# Side-chain replacements in a minibinder against HelX

The target, thiol:disulfide interchange protein HelX from Rhodobacter capsulatus: GYFAMQQNDPNAMPTALAGKEAPAVRLEPLGAEAPFTDADLRDGKIKLVNFWASWCAPCRVEHPNLIGLKQDGIEIMGVNWKDTPDQAQGFLAEMGSPYTRLGADPGNKMGLDWGVAGVPETFVVDGAGRILTRIAGPLTEDVITKKIDPLLAGTAD

The starting minibinder, 94 residues long: MKLEGLTKEDFKKFLKNKEEIKKIAKEEIEEVEDIVIAYYAGLLKIAFFSKEEEIQGSLKIRDGKIKVSAKNNPELYAKASEKIVKLLEEILER

Co-folded model of the target and the binder:
């Protein structure tokens, strides 16, 4: 059966990167702001790395939940994947930005290294730059509470 | 209010007493079977789950400010949350 993979269960298809240092951050600027870097993933704070695209309908569905996480104080690093700057900026202008930092991956360089097969995908990265888990598919309230919140609770504020 | 400026050490005390907190939730709200307690960025979150493992509501506390959300019966969740907040204050005194 395909049941676990179809339900966005991050443990049903564990990333080969779980428990390992995150691969290199390889980003172009999105707009005028410089992209986030490897150092930004190693600043001692747990964060989410969210791969998204303006053309991605499930990304639009999860977006309010990402805004909620930002409002709760969670840092989210956005990777605009296989998209164009104009379309990405239009999406964020329409929907609001949940991202602490951004960068663009139009050529799938970072996505390839991180094993991203489609969007949305979200990685939970600890303050030392290690991937704690990978979640394929949209973040729902259930997924956040069951899979992300427990990992966040283990960090110092 | 004693729930201002909650720390990770306060959170550990709440986790140690999770069964007591869960007991209040289950007594006040029939549909609740379990809870999850999380802490991050100064926010304490208690999520209420049904027997089907579906989230039914949450209690969030940051700097003494309390927010309660519920899918159904918000009055019951507000009542349960008031009792839970009182217990959290008592736990900090232990």

The site had two main parts. On one side, binder Leu43, Lys60 and Arg62 surrounded target Asp72. On the other, binder Ala38, Lys45, Phe49, Glu53 and Ile55 lay along the target's C-terminal helix, between Glu141 and Asp149. Binder Tyr40 spanned the two by touching target Ile74 and Leu152, while the binder's first helix reached toward the target's tail.

Every structure and binding effect here was computed, not measured. Each trial modified the best design so far, called the incumbent.

## Target Asp72 and the edges of the site

Trial 1 made Leu43Lys in the binder's second strand, where leucine had rested against target Asp72. Following this replacement, the binder was predicted to bind more weakly. No reliable bound arrangement emerged, so there were no contacts to explain the loss. A positive charge beside the aspartate was evidently not enough.

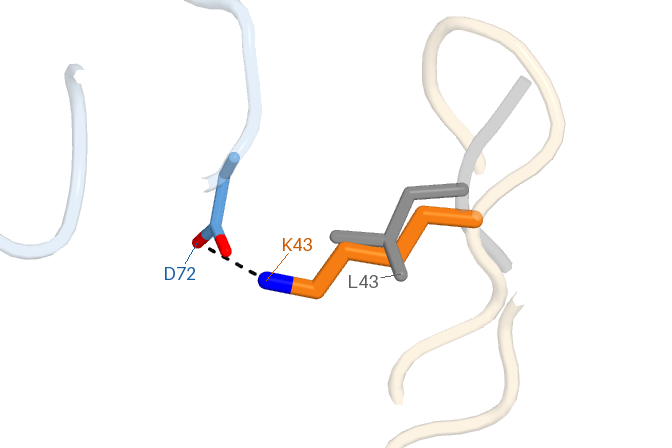
Binder Leu43Lys beside target Asp72, with the old side chain gray, the new one orange and the target residue blue. The close-ups each come from a single predicted structure, whose polar contacts are dashed; a bond that most other predictions lack is treated as absent in the text.

Trial 2 shortened a residue in the binder's second helix that had no lasting contact with the target. The result for Glu75Asp: predicted binding held about steady versus the incumbent. The aspartate found no partner either, although the binder shifted, bringing its Lys8 to target Ala156 and Asp157 and its Leu15 to target Gln7. Exchanging acids outside the interface probably mattered little.

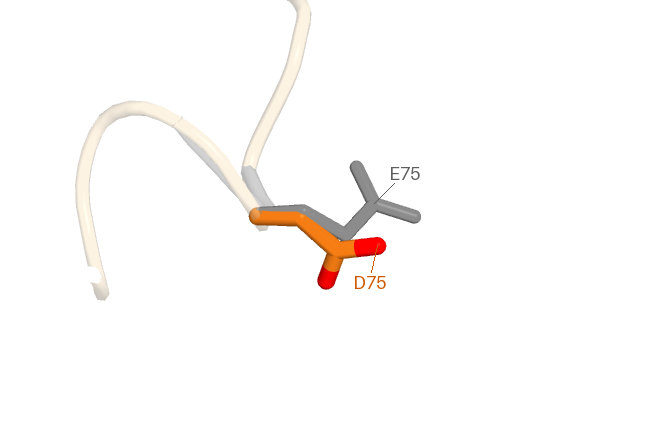
Binder Glu75Asp, with the old binder laid onto the new pose and no target residue near enough to draw.

Trial 3 combined Lys8Glu and Leu43Glu, at binder positions that had touched target Thr155 and Asp72, respectively. Binding-wise, the variant was predicted to be severely impaired, and its placement on the target became uncertain. Repulsion from target Asp157 and Asp72 was a plausible cause, though this trial could not divide the blame.

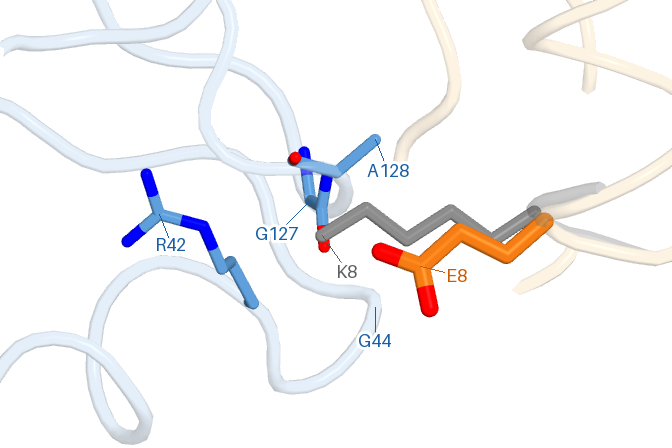
Binder Lys8Glu with target Arg42, Gly44, Gly127 and Ala128, the old binder superimposed on the new pose.

## Along the target's C-terminal helix

Trial 4 made Glu53Gly in a binder loop, where the glutamate's backbone had hydrogen-bonded to target Lys146. Under this replacement, the modelled interface became neither appreciably stronger nor weaker. Glycine kept that bond, which likely explained why the side chain was dispensable. Elsewhere, binder Lys8 gained a salt bridge to target Asp157, and binder Ile55 lost its backbone hydrogen bond to target Asp142.

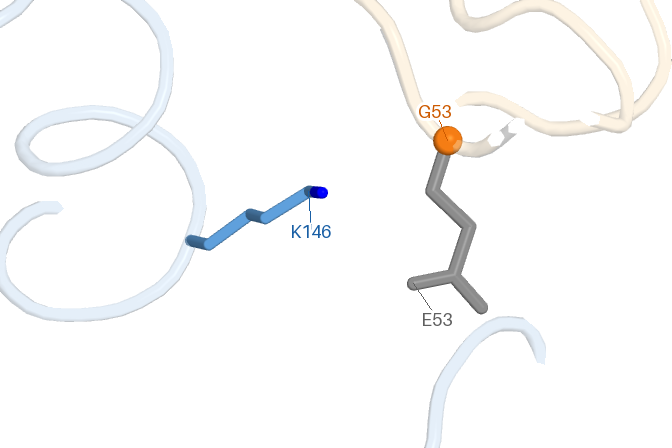
Binder Glu53Gly beside target Lys146, with the old binder laid onto the new pose.

In trial 5, binder Ala38, which lay against target Asp149, was changed along with binder Lys60, which formed a salt bridge with target Asp72. The binder was modified through Ala38Met and Lys60His, and its computed affinity stayed about level. Met38 reached target Tyr2 as well as Asp149, and His60 hydrogen-bonded to Asp72. The binder also moved, pulling its Phe11 and Phe49 off the target helix, so gains and losses may have cancelled.

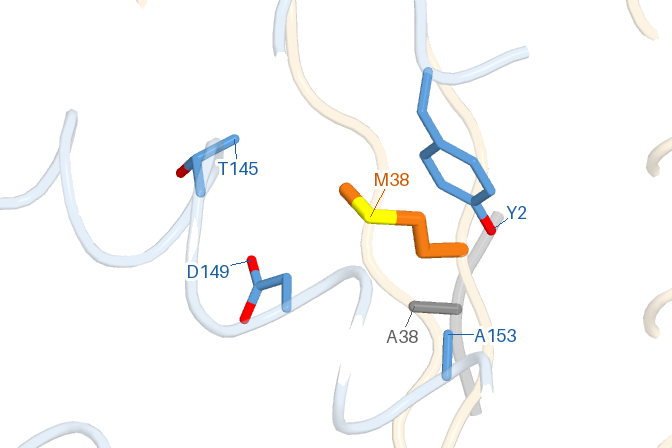
Binder Ala38Met among target Tyr2, Thr145, Asp149 and Ala153.

Trial 6 paired Ala41Gly with Glu54Phe in the binder's loops. The alanine had only grazed target Asp72 and Gly73, and the glutamate had grazed target Asp142. The pair left predicted binding essentially unchanged. Gly41 just brushed target Asp157 and Phe54 remained at the fringe of Asp142, suggesting that the new ring had little surface to cover.

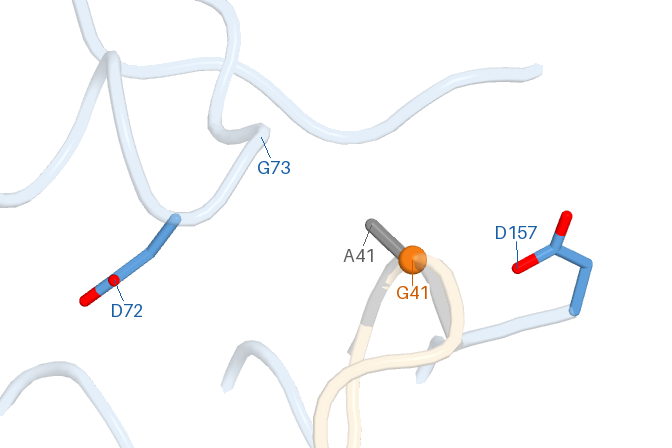
Binder Ala41Gly with target Asp72, Gly73 and Asp157.

## The target's tail, helix and Asp72

Trial 7, still on the starting design, combined Lys8Glu, at the contact with target Thr155, and Leu43Ile, at the contact with target Asp72. Following these replacements, the binder was expected to bind far more weakly. No dependable pose was found. Isoleucine kept the hydrophobic character while branching closer to the backbone, but its effect was not tested apart from the charge reversal.

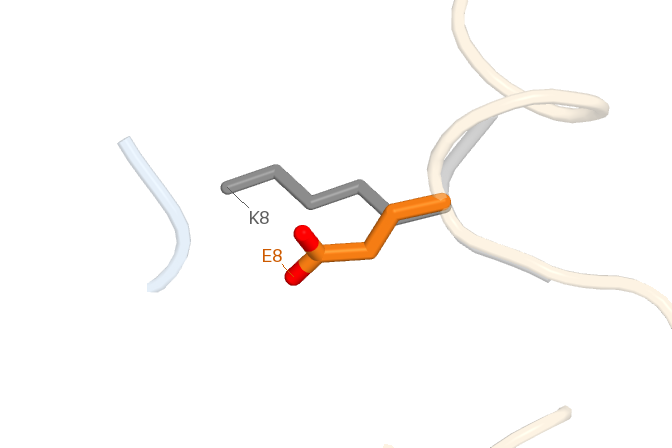
Binder Lys8Glu, with the old binder superimposed on the new pose and no target residue within drawing distance.

Trial 8 put a neutral amide in place of the binder leucine that leaned on target Asp72. The result for Leu43Asn: computed binding deteriorated versus the incumbent. The binder could not be placed with any assurance, so the cause remained unclear, but polarity alone did not appear to satisfy this position.

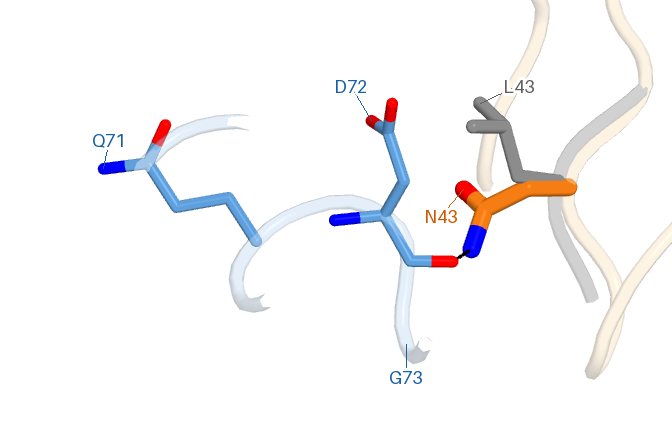
Binder Leu43Asn near target Gln71, Asp72 and Gly73, with the old binder laid onto the new pose.

Trial 9 made Lys8Glu alone, replacing the binder lysine that touched target Thr155. Binding-wise, the variant was impaired in the prediction, again without a trustworthy pose. The target chain ended in Asp157, so an acid probably suited this neighbourhood less than a base. The loss was smaller than in trials 3 and 7, implying that Glu43 and Ile43 had each added harm alongside Glu8.

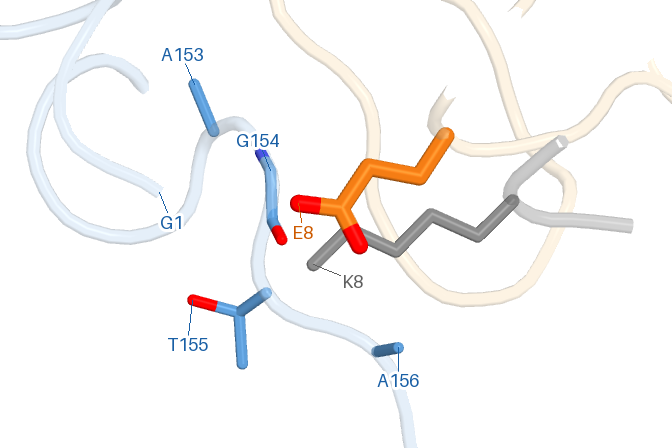
Binder Lys8Glu with target Gly1, Ala153, Gly154, Thr155 and Ala156.

Trial 10 made Phe49Leu in the binder's second strand, where the ring had lain across target Thr145 and Lys146. Under this replacement, the modelled interface stayed about as strong as before. Leucine made no persistent contact, but binder Lys8 paired with target Asp157, and binder Tyr39 formed a backbone-to-backbone hydrogen bond with target Ala153. These may have offset the lost packing.

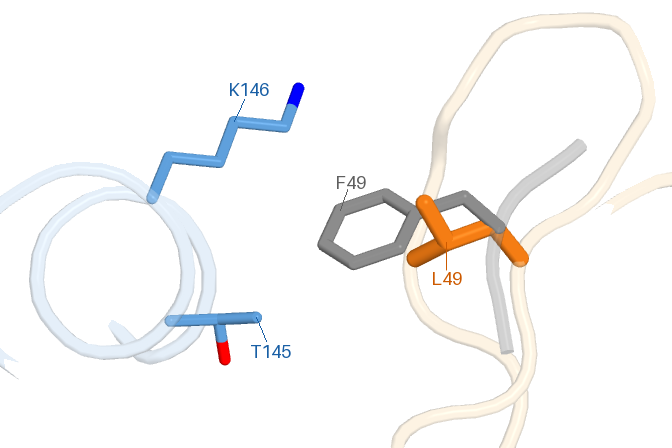
Binder Phe49Leu beside target Thr145 and Lys146.

In trial 11 the binder was modified through Leu43Thr, again at the leucine resting on target Asp72. Its predicted affinity rose sharply, and this design became the incumbent.

Thr43 still packed against Asp72 and also hydrogen-bonded to its backbone. The binder settled differently, with its Tyr40 hydrogen-bonding to Asp72 and its Phe49 reaching target Phe3, while its Phe11 and Ala38 drew away from target Ala153 and Asp149. Threonine favors strands and holds a hydroxyl close to the main chain. That geometry probably supplied what the longer polar residues and the hydrophobic ones could not.

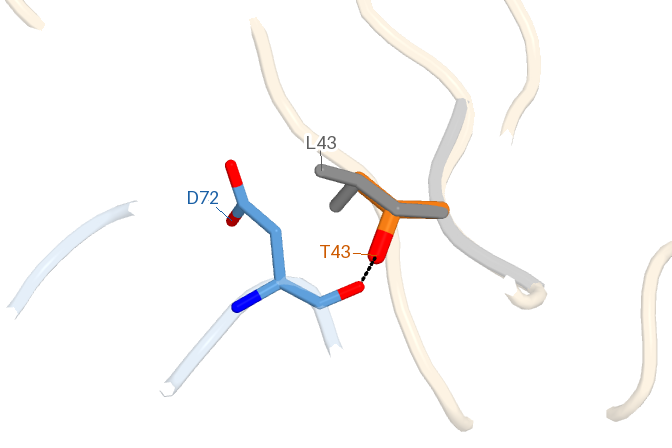
Binder Leu43Thr beside target Asp72, with the old binder superimposed on the new pose.

## The binder's sheet and the target's two ends

Trial 12 made Ala38Leu in the first strand of the Thr43 design, where alanine now only skimmed target Gln7 and Asp149. The replacement strengthened predicted binding and was carried forward. Leu38 packed against Asp149, so its greater bulk likely closed the gap left when the binder shifted. Methionine had brought no net gain here, but it had come with another replacement and in a different pose.

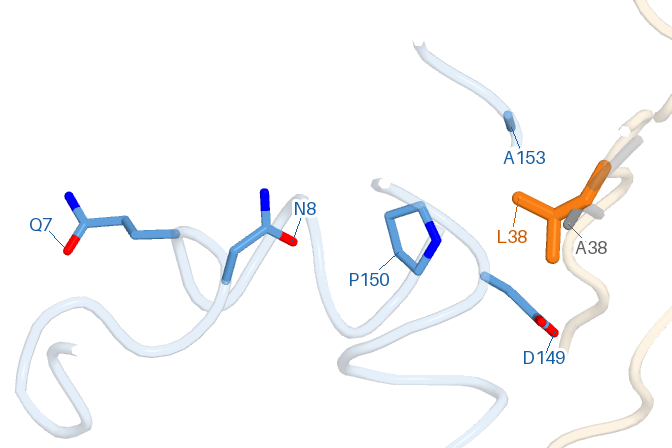
Binder Ala38Leu among target Gln7, Asn8, Asp149, Pro150 and Ala153.

Trial 13 combined Ala47Gln and Glu53Val. Binder Ala47 had been in marginal contact with target Thr145, and the backbone of binder Glu53 had bonded to target Lys146. Following these replacements, the binder was predicted to bind much more weakly.

Gln47 hydrogen-bonded to target Asp149, but Val53 had no stable partner. The pose moved, and binder Tyr40 and Lys45 lost their hydrogen bonds to target Asp72 and Thr145, respectively. Glutamine may have crowded the interface, or valine may have restricted a loop that had tolerated glycine. Neither was tested alone.

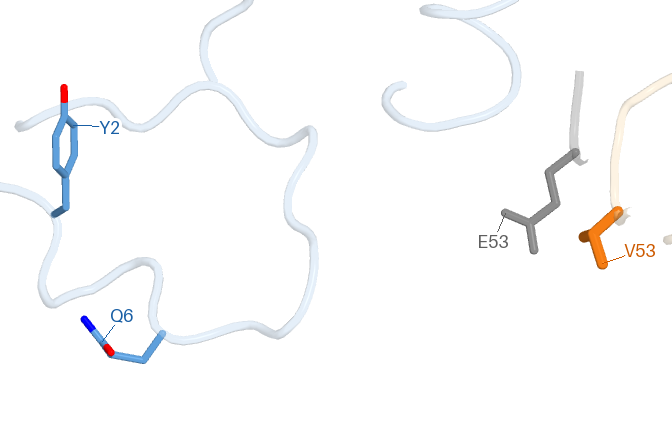
Binder Glu53Val with target Tyr2 and Gln6.

Trial 14 changed two residues in the binder's first strand, neither of which had consistently touched the target. The result for Asp34Phe with Val36Leu: computed binding improved slightly over the incumbent, and both were kept. Phe34 met target Phe3, while Leu36 met both Tyr2 and Phe3. Covering these N-terminal aromatic rings with hydrophobic side chains was a plausible source of the small gain.

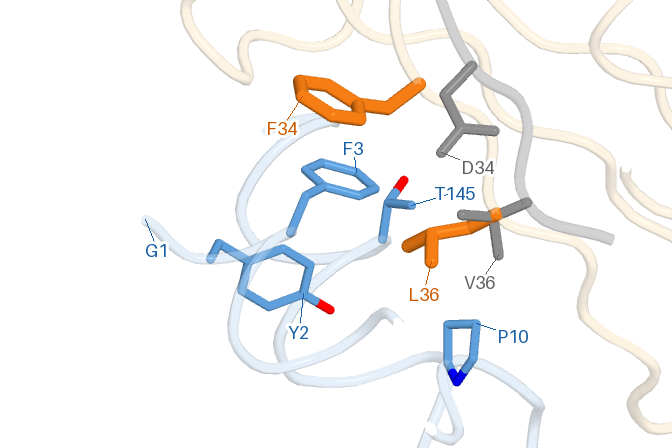
Binder Val36Leu and Asp34Phe with target Gly1, Tyr2, Phe3, Pro10 and Thr145.

## Target Asp72, Asp142 and Phe3

Trial 15 made Thr43Lys, replacing the binder threonine that packed against target Asp72 and bonded to its backbone. Binding-wise, the variant was predicted to be impaired, so threonine stayed. Lys43 formed a salt bridge with Asp72, but the backbone bond disappeared. Binder Tyr40 also left Asp72 for target Asp149, and binder Ala41 lost contact with target Gly73. The charge pair apparently could not make up for the close fit around threonine.

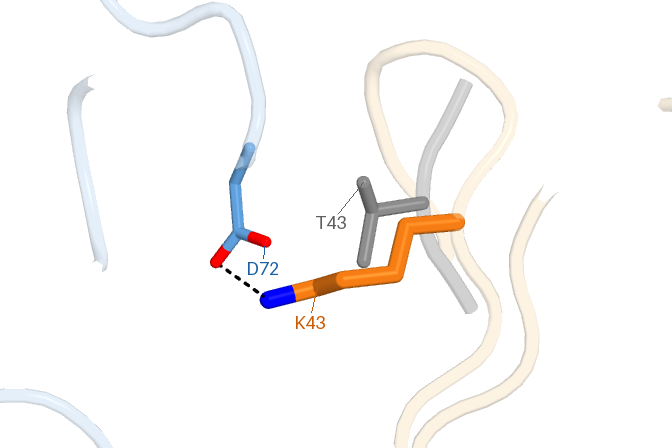
Binder Thr43Lys beside target Asp72.

Trial 16 made Glu54Met, at a binder loop residue that had scarcely reached target Asp142. Under this replacement, the modelled interface became weaker, and the incumbent stood. Met54 packed against Asp142 and new contacts appeared near the target's N-terminus, but binder Phe49 lost target Lys146 and binder Ile55 lost target Thr145. Loosening along the helix was a likelier cause than hydrophobicity itself, since phenylalanine had been tolerated here in trial 6.

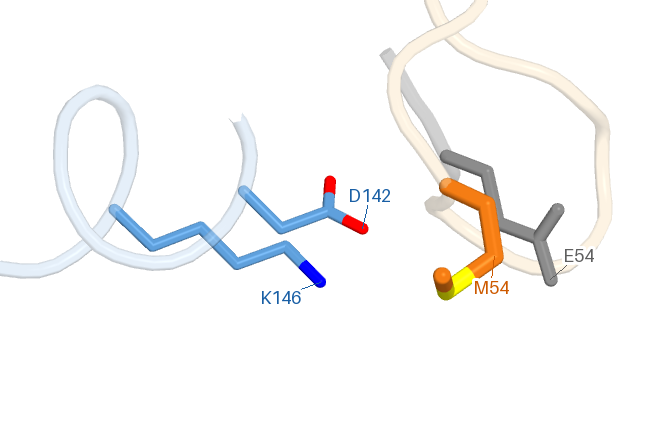
Binder Glu54Met with target Asp142 and Lys146.

In trial 17 the binder was modified through Phe34Asp, which removed the ring lying on target Phe3 while retaining binder Leu36. Its expected affinity held roughly steady, and the incumbent kept Phe34. The restored aspartate made no lasting contact, while binder Ser58 gained a hydrogen bond to target Glu141. Phe34 therefore looked dispensable, which pointed tentatively to Leu36 as the source of the slight gain in trial 14.

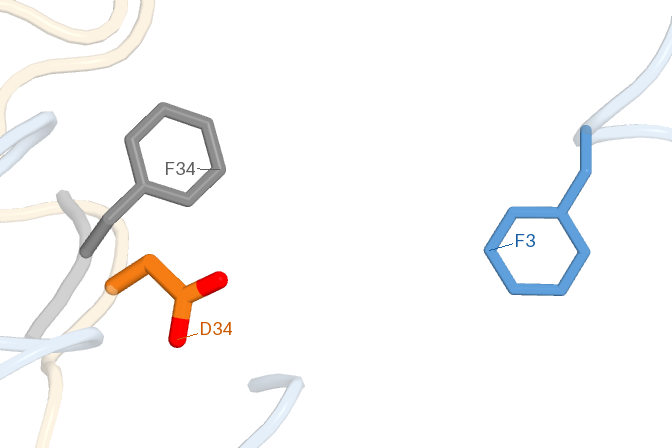
Binder Phe34Asp beside target Phe3.

## The whole interface

The best design carried Asp34Phe, Val36Leu, Ala38Leu and Leu43Thr. It had a well-defined modelled interface and was predicted to bind far better than the start.

Its sequence: MKLEGLTKEDFKKFLKNKEEIKKIAKEEIEEVEFILILYYAGTLKIAFFSKEEEIQGSLKIRDGKIKVSAKNNPELYAKASEKIVKLLEEILER

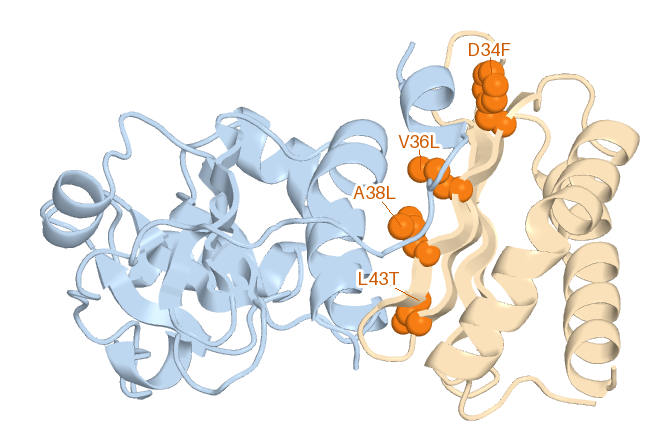
The final complex, with the target pale blue, the binder pale orange and the side chains that differ from the start as orange spheres.

Above all, the predictions favored a close polar fit around target Asp72. Threonine at binder position 43 reached its backbone, supported by binder Tyr40, Lys60 and Arg62. Along the target's C-terminal helix, they favored leucine over alanine at binder position 38, beside the salt bridge from binder Lys45 to target Asp149 and the packing of binder Phe49 and Ile55. The roles of Tyr40, Lys45, Ile55 and Arg62 rested on contacts alone, since none was replaced. Hydrophobic cover for target Tyr2 and Phe3, probably from binder Leu36, added a little.

The predictions disfavored glutamate at binder position 8, lysine or asparagine at 43, methionine at 54, and Gln47 combined with Val53. Glutamate and isoleucine at 43 also looked unfavorable, though they were seen only alongside Glu8. Overall, they favored side chains that added contact while preserving the fit at Asp72 and the main contacts along the helix.